Scientist: The target is an Asp23/Gls24 family envelope stress response protein from Mycoplasmatota.

Target sequence: MNWINVSYNSNQTYIVQESALLNAIELVISSAKNVIKSSVPKLEIDPDHSNLNILIEIKLKNITKEHDPYSIVKDLTFDIEESVRALIDKKPKNVQVILLDIY

Starting nanobody, numbered sequentially along the chain: QVQLVESGGALVQPGGSLRLSCAASGFTLGPSEIRWYRQAPGKEREWVAGINFRVDTISYEDSVEGRFTISRDDARNTVYLQMNSLKPEDTAVYYCAARVKIRPGVSVDYWGQGTQVTVSS

A model of the two together, with the target as the first chain:
């Protein structure tokens, strides 16, 4: 299982396992109203274990006039960034959210 | 602690104007979404307009677009709905609602108590 090394002072680190990152991201997606996860989030952890890229595929459900799909996707992206930042003490390199369908 | 209080509802003649206020306390507007709804007697509550402060979007229901405008006053932590060219069909109790982020991925919805708008000759 892959991991991220996180430094919290000049001579100490802690490790965040990939499974912890996946669980945090999936919690954000499952908590988001009108959003359905279409696949397991894909994490590409850097070879030096310093950071990652994140790819997420979703669908939107129950969209009416009061919903703006653009705002929903952007809010989700921000929430994922914040959730990952809480674990690794820095922003992920990239969060891609692919909207597959609206129904 | 989170509270939304609407005010500004009144009786007004067709073609008139009103400004509704939604005063918020217990949270910051910045990461929030504020939406205005209305409910006429015997009808379902309907969405009127919304502002998402996090992503800088404003939207309006078709029948009010061009007549209603959302604005905000950060110093007073208040969102306004300016209603111009009012019609009898706009008669309703108007509510503001907030979707407030309490942590990443988790939001709570709050509702005000409503303010009555009556458009009548």

Colleague: None of these binders has been made or tested; the structures and binding effects are all predictions.

Scientist: Does the nanobody gain or lose affinity with G105L, in CDR3?

Colleague: It loses predicted affinity. G105 only grazes the target's V28, S31, A32 and D79, and with leucine there is no reliable placement of the binder. A large side chain may crowd this spot. The starting sequence remains the working design.

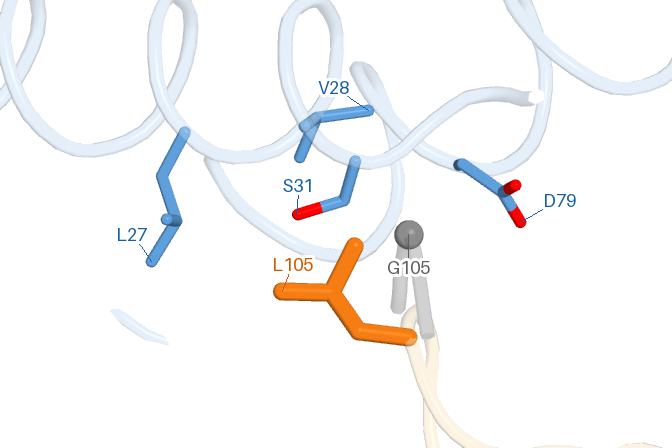
G105L beside target L27, V28, S31 and D79, with the old side chain gray, the new one orange and target residues blue. Each close-up shows one of several predicted models, with close polar atoms joined by dashes; a bond that most other predictions lack is treated as absent in the text.

Scientist: Is N52S in CDR2, together with D109N in CDR3, deleterious to binding?

Colleague: Yes, severely so in the prediction. N52 hydrogen-bonds to the target's D75, while D109 has no consistent contact. Serine may be too short to reach D75, but the variant's binding geometry is uncertain and neither swap is isolated.

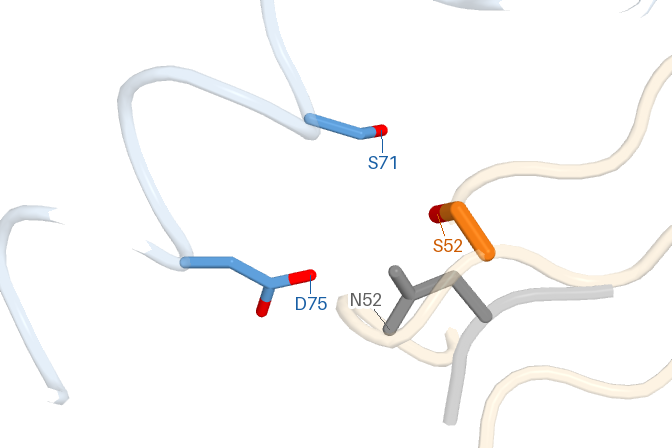
N52S, with the variant overlaid on the earlier design's pose, beside target S71 and D75.

Scientist: Suppose I34V in CDR1 comes in with N52H. What happens to binding?

Colleague: It is predicted to improve, and this becomes the working design. H52 keeps the hydrogen bond to target D75 and also rests against that residue. Elsewhere, binder R35, V55 and T57 gain packing with target E66, D75 and Y70, respectively. Position 34 stays out of contact, so the histidine ring is the more obvious explanation, though I34V could help indirectly.

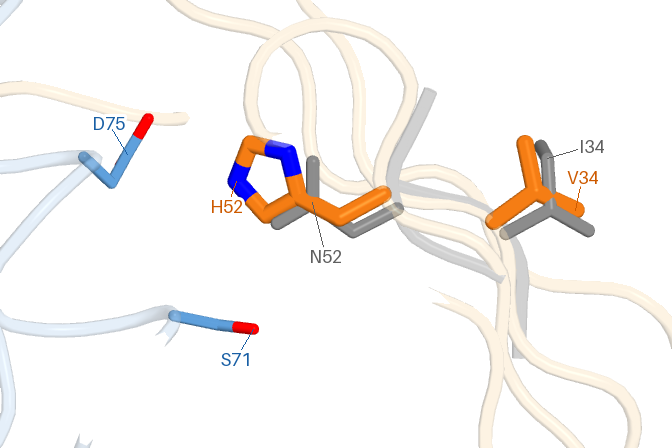
N52H and I34V, shown with target S71 and D75.

Scientist: Does G105A gain or lose affinity against that design?

Colleague: Neither; predicted affinity is about the same. Glycine's backbone hydrogen bond to target D79 gives way to one with S31, and alanine nestles against target L27 and V28. The trade appears even, and the working design keeps glycine.

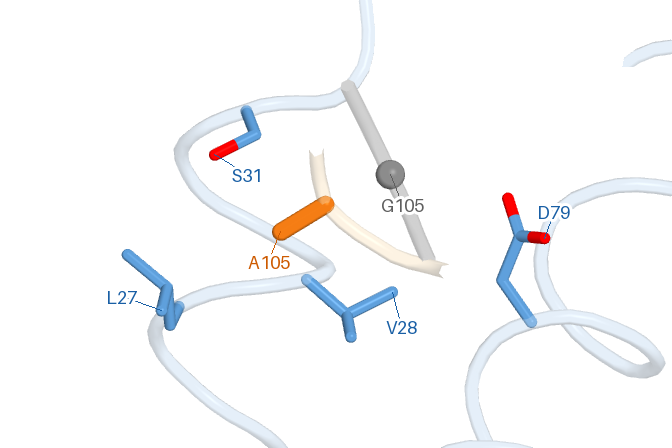
G105A beside target L27, V28, S31 and D79.

Scientist: Is it harmful to combine R54K in CDR2 with P104I and G105N in CDR3?

Colleague: Yes, computed binding is much worse. R54 forms salt bridges with the target's D75, D79 and E82, hydrogen-bonds to the D75 backbone and lies against F78. P104 sits on target D79, E82 and S83, next to G105's backbone bond. No dependable pose emerges for the variant. Lysine keeps the charge but lacks arginine's broad hydrogen-bonding group, although either CDR3 swap could also be responsible.

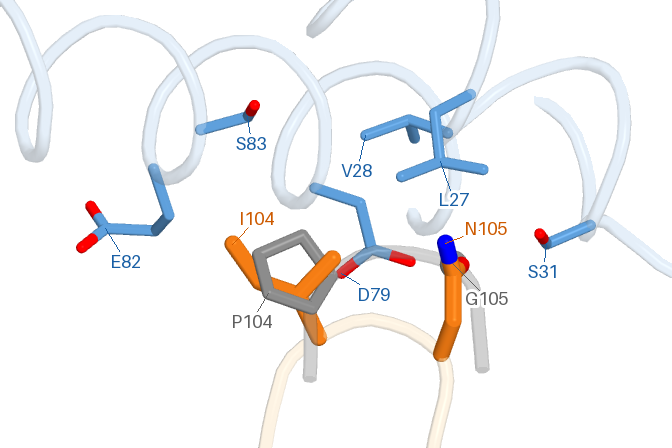
P104I and G105N beside target L27, V28, S31, D79, E82 and S83.

Scientist: What would happen with H52R and R54Q together?

Colleague: Binding is expected to weaken sharply. Both original residues engage target D75, and the variant cannot be placed with confidence. Glutamine cannot form R54's salt bridges, and an arginine at 52 apparently does not compensate; it may itself fit poorly.

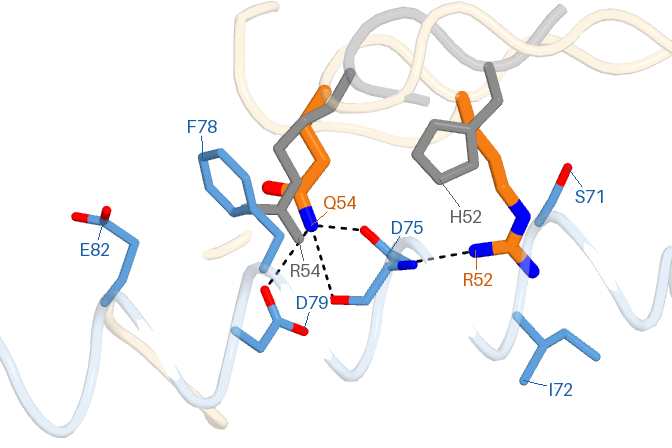
R54Q and H52R beside target S71, I72, D75, F78, D79 and E82.

Scientist: Does affinity rise or fall with P104Q plus G105A?

Colleague: It falls steeply in the prediction. The original pair lies along target D79, E82 and S83, while the new pair's contacts are unresolved. Since G105A alone is neutral, suspicion falls on P104Q. Proline's rigid ring may both supply packing and shape the loop.

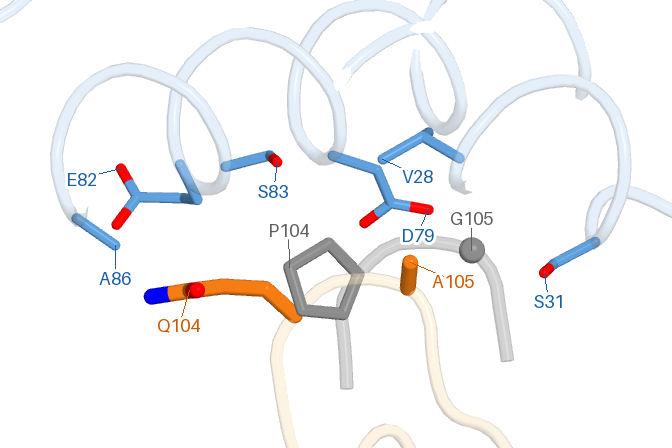
P104Q and G105A beside target V28, S31, D79, E82, S83 and A86.

Scientist: Is S59W, in CDR2, deleterious?

Colleague: No, it is predicted to be advantageous. Serine has no lasting contact, whereas tryptophan spreads over the target loop at E66, H67 and D68 and hydrogen-bonds to the E66 backbone. Its large ring seems to reach a surface that serine cannot. Although binder T57 loses its packing with target Y70, W59 joins the working design.

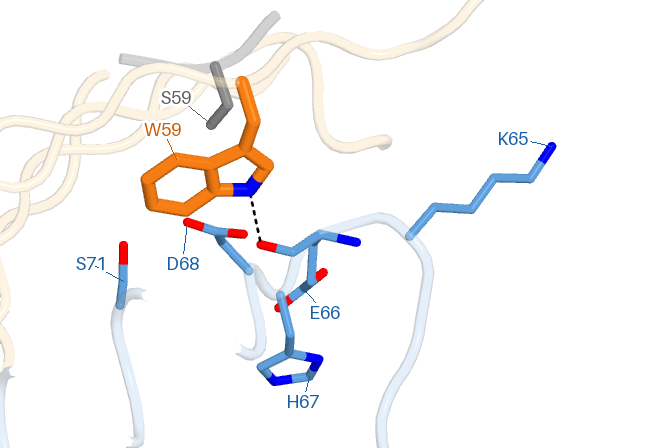
S59W beside target K65, E66, H67, D68 and S71.

Scientist: Suppose T57S in CDR2 is paired with S107G in CDR3.

Colleague: Little change in binding is expected. Position 57 moves its hydrogen bond from target S71 to D68, position 107 stays off the interface, and binder K101 loses packing with target D79. Either small hydroxyl side chain seems acceptable at 57. Neither swap is kept.

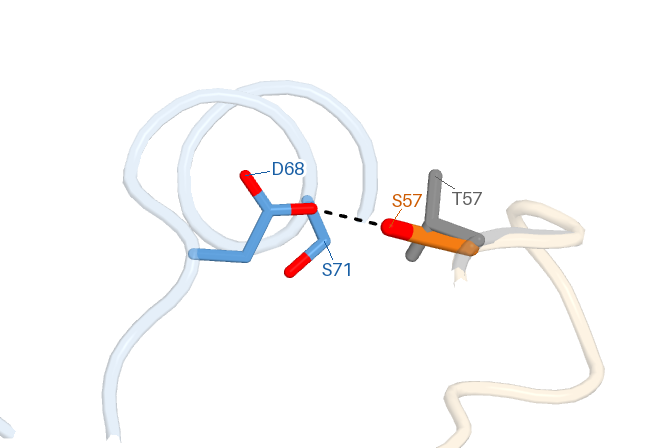
T57S beside target D68 and S71.

Scientist: Does V55R, in CDR2, gain or lose affinity?

Colleague: It loses a great deal of predicted affinity. Valine fits against the target helix among S71, K74, D75 and F78. Arginine retains only the K74 contact, and neighbouring binder R54 loses its hydrogen bond to the D75 backbone. A long, positive side chain probably suits neither the snug space nor the nearby lysine.

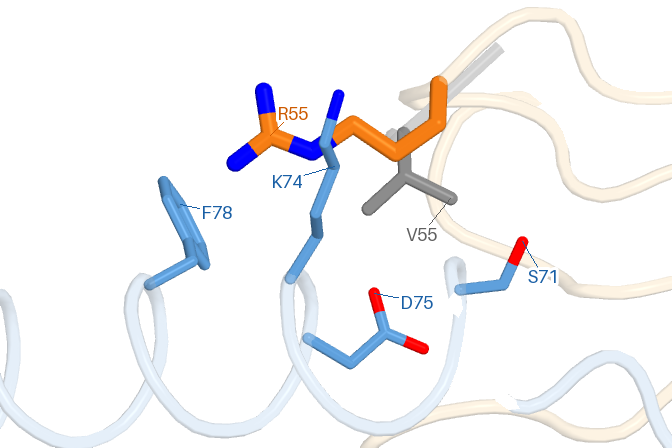
V55R beside target S71, K74, D75 and F78.

Scientist: Is the combination of T28I in CDR1, W59S and G105A detrimental?

Colleague: Yes, modelled binding is weaker. Position 28 has no regular target contact either way. A105 again meets target L27, V28 and S31, and binder T57 regains target Y70, but serine at 59 gives up tryptophan's hold on the target loop. That loss is the likeliest cause, given what S59W does alone.

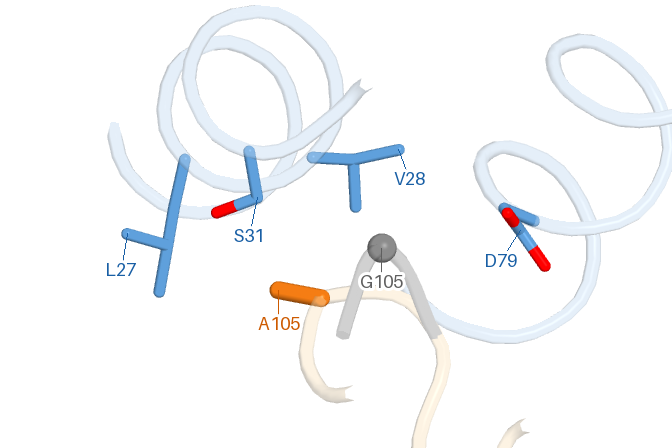
G105A in this variant, beside target L27, V28, S31 and D79.

Scientist: What if R54S and G105D are introduced?

Colleague: Predicted binding drops heavily, with no trustworthy pose. Serine cannot reproduce R54's salt bridges to target D75 and D79, and aspartate adds negative charge where glycine's backbone bonds to D79. Either could be costly against this acidic helix.

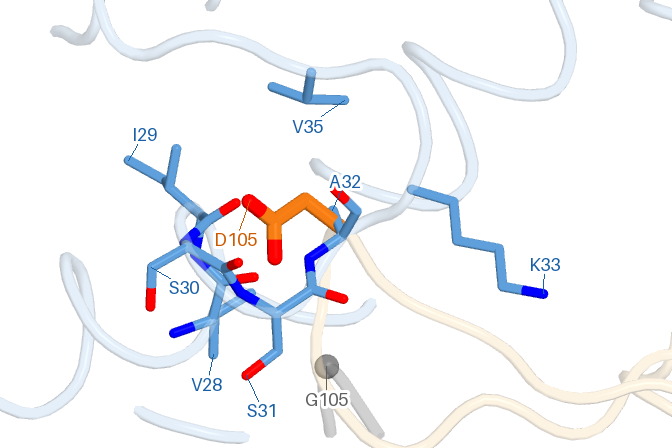
G105D, with the variant overlaid on the earlier design's pose, beside target V28, I29, S30, S31, A32, K33 and V35.

Scientist: Is affinity gained or lost with T57S and W59S?

Colleague: It is lost, according to the prediction. S57 preserves the hydrogen bond to target S71, but S59 lets go of target E66, H67 and D68. T57S is tolerated alongside S107G, so the missing tryptophan again looks responsible.

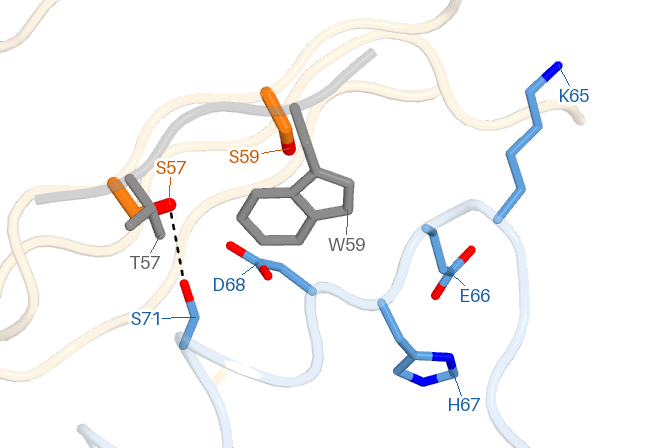
W59S and T57S beside target K65, E66, H67, D68 and S71.

Scientist: Is L29R in CDR1, with T57R and G105A, deleterious?

Colleague: No, the computed effect is favourable, and all three enter the working design. R57 exchanges threonine's hydrogen bond to target S71 for a salt bridge with D68 and packing against Y70. A105 touches target V28, S31 and A32, this time keeping the backbone bond to D79. Position 29 remains without a steady partner, and binder Y37 loses its hydrogen bond to target E66. The new salt bridge is a plausible source of the gain, but no variant isolates it.

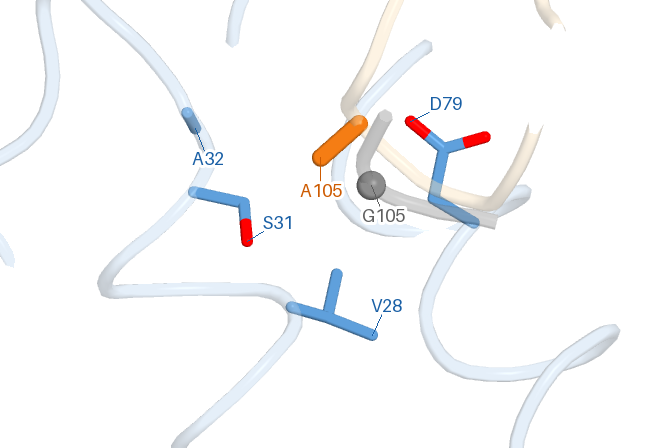
G105A beside target V28, S31, A32 and D79.

Scientist: Suppose that design receives R57Q and W59S.

Colleague: Binding is predicted to weaken greatly. Q57 hydrogen-bonds to target D68 and S71 and still meets Y70, but the salt bridge is gone. S59 merely brushes target K65. Binder H52 and V55 lose packing with target S71 and F78, respectively, and binder E61 loses a salt bridge to K65. New contacts from binder R35, Y37 and Y60 apparently cannot make up the difference.

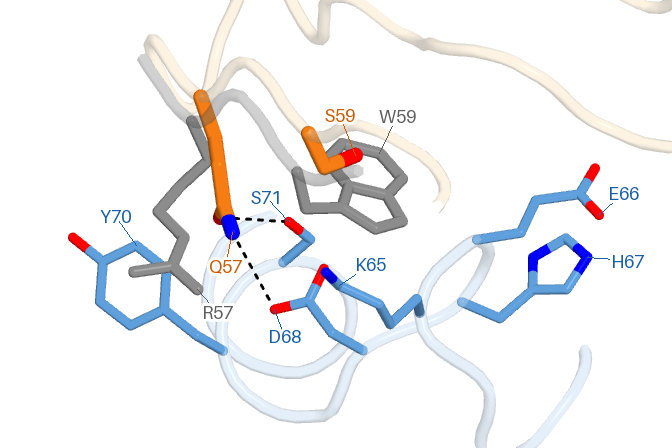
R57Q and W59S beside target K65, E66, H67, D68, Y70 and S71.

Scientist: Does R54F gain or lose affinity?

Colleague: It loses predicted affinity. Phenylalanine keeps the contact with target F78 but forfeits the backbone hydrogen bond and the salt bridges to D75, D79 and E82. Binder H52 also loses its hydrogen bond to D75, and V55 its packing with D75 and F78. Packing alone seems insufficient at 54.

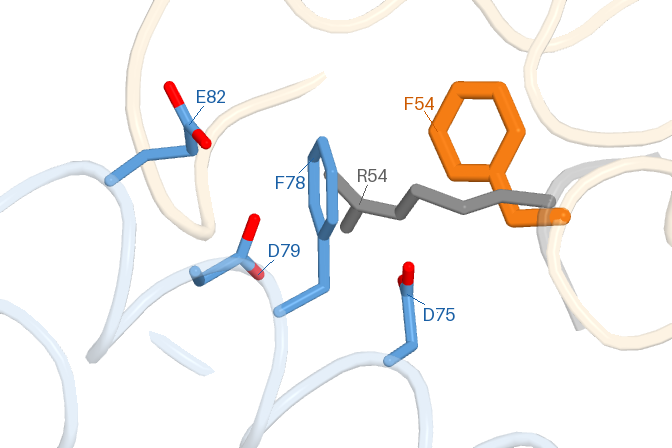
R54F beside target D75, F78, D79 and E82.

Scientist: Is W59D harmful to binding?

Colleague: Yes, the predicted harm is large. Tryptophan's packing and its bond to the target E66 backbone disappear, leaving a negative charge near target D68, where repulsion is likely. Binder V55 loses target F78, and E61 its salt bridge to target K65. Added contacts from binder Y37 and R57 do not rescue it.

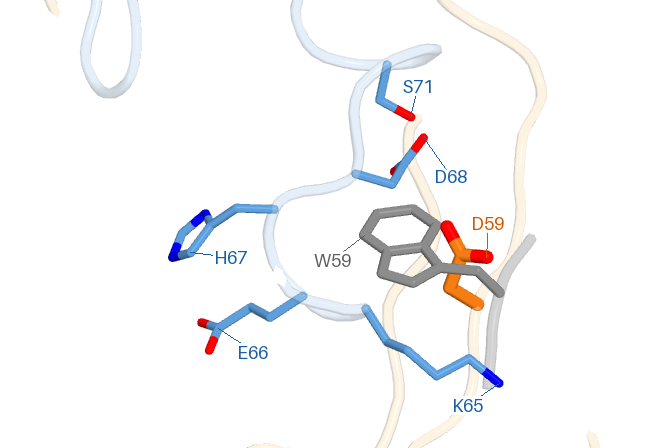
W59D beside target K65, E66, H67, D68 and S71.

Scientist: Which design comes out best overall?

Colleague: The one carrying L29R, I34V, N52H, T57R, S59W and G105A. Its predicted binding is far better than the starting nanobody's, and its interface is modelled with confidence.

Final sequence: QVQLVESGGALVQPGGSLRLSCAASGFTRGPSEVRWYRQAPGKEREWVAGIHFRVDRIWYEDSVEGRFTISRDDARNTVYLQMNSLKPEDTAVYYCAARVKIRPAVSVDYWGQGTQVTVSS

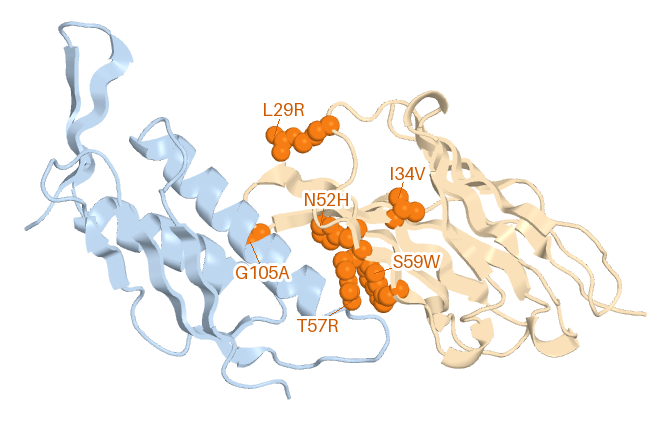
The whole final complex, with the target pale blue, the binder pale orange and side chains that differ from the start as orange spheres.

Scientist: So what does this target want from a binder?

Colleague: The predictions favour positive charge and hydrogen-bond donors facing the acidic helix at target D75, D79 and E82. Binder R54 and K101 supply salt bridges there, H52 adds a hydrogen bond and packing, and the compact, nonpolar V55 fits alongside. In CDR3, they favour proline at 104 and a small residue, glycine or alanine, at 105.

At the target loop from K65 to D68, they favour tryptophan's broad ring at binder position 59, supported by W47. Binder R35, R57 and E61 pair with target E66, D68 and K65, respectively. The benefits of H52 and R57 remain inferences, since each arrives with other swaps.

They argue against replacing R54, putting a long positive side chain at 55, adding bulk at 105, or reducing 59 to serine or, worse, making it acidic beside target D68.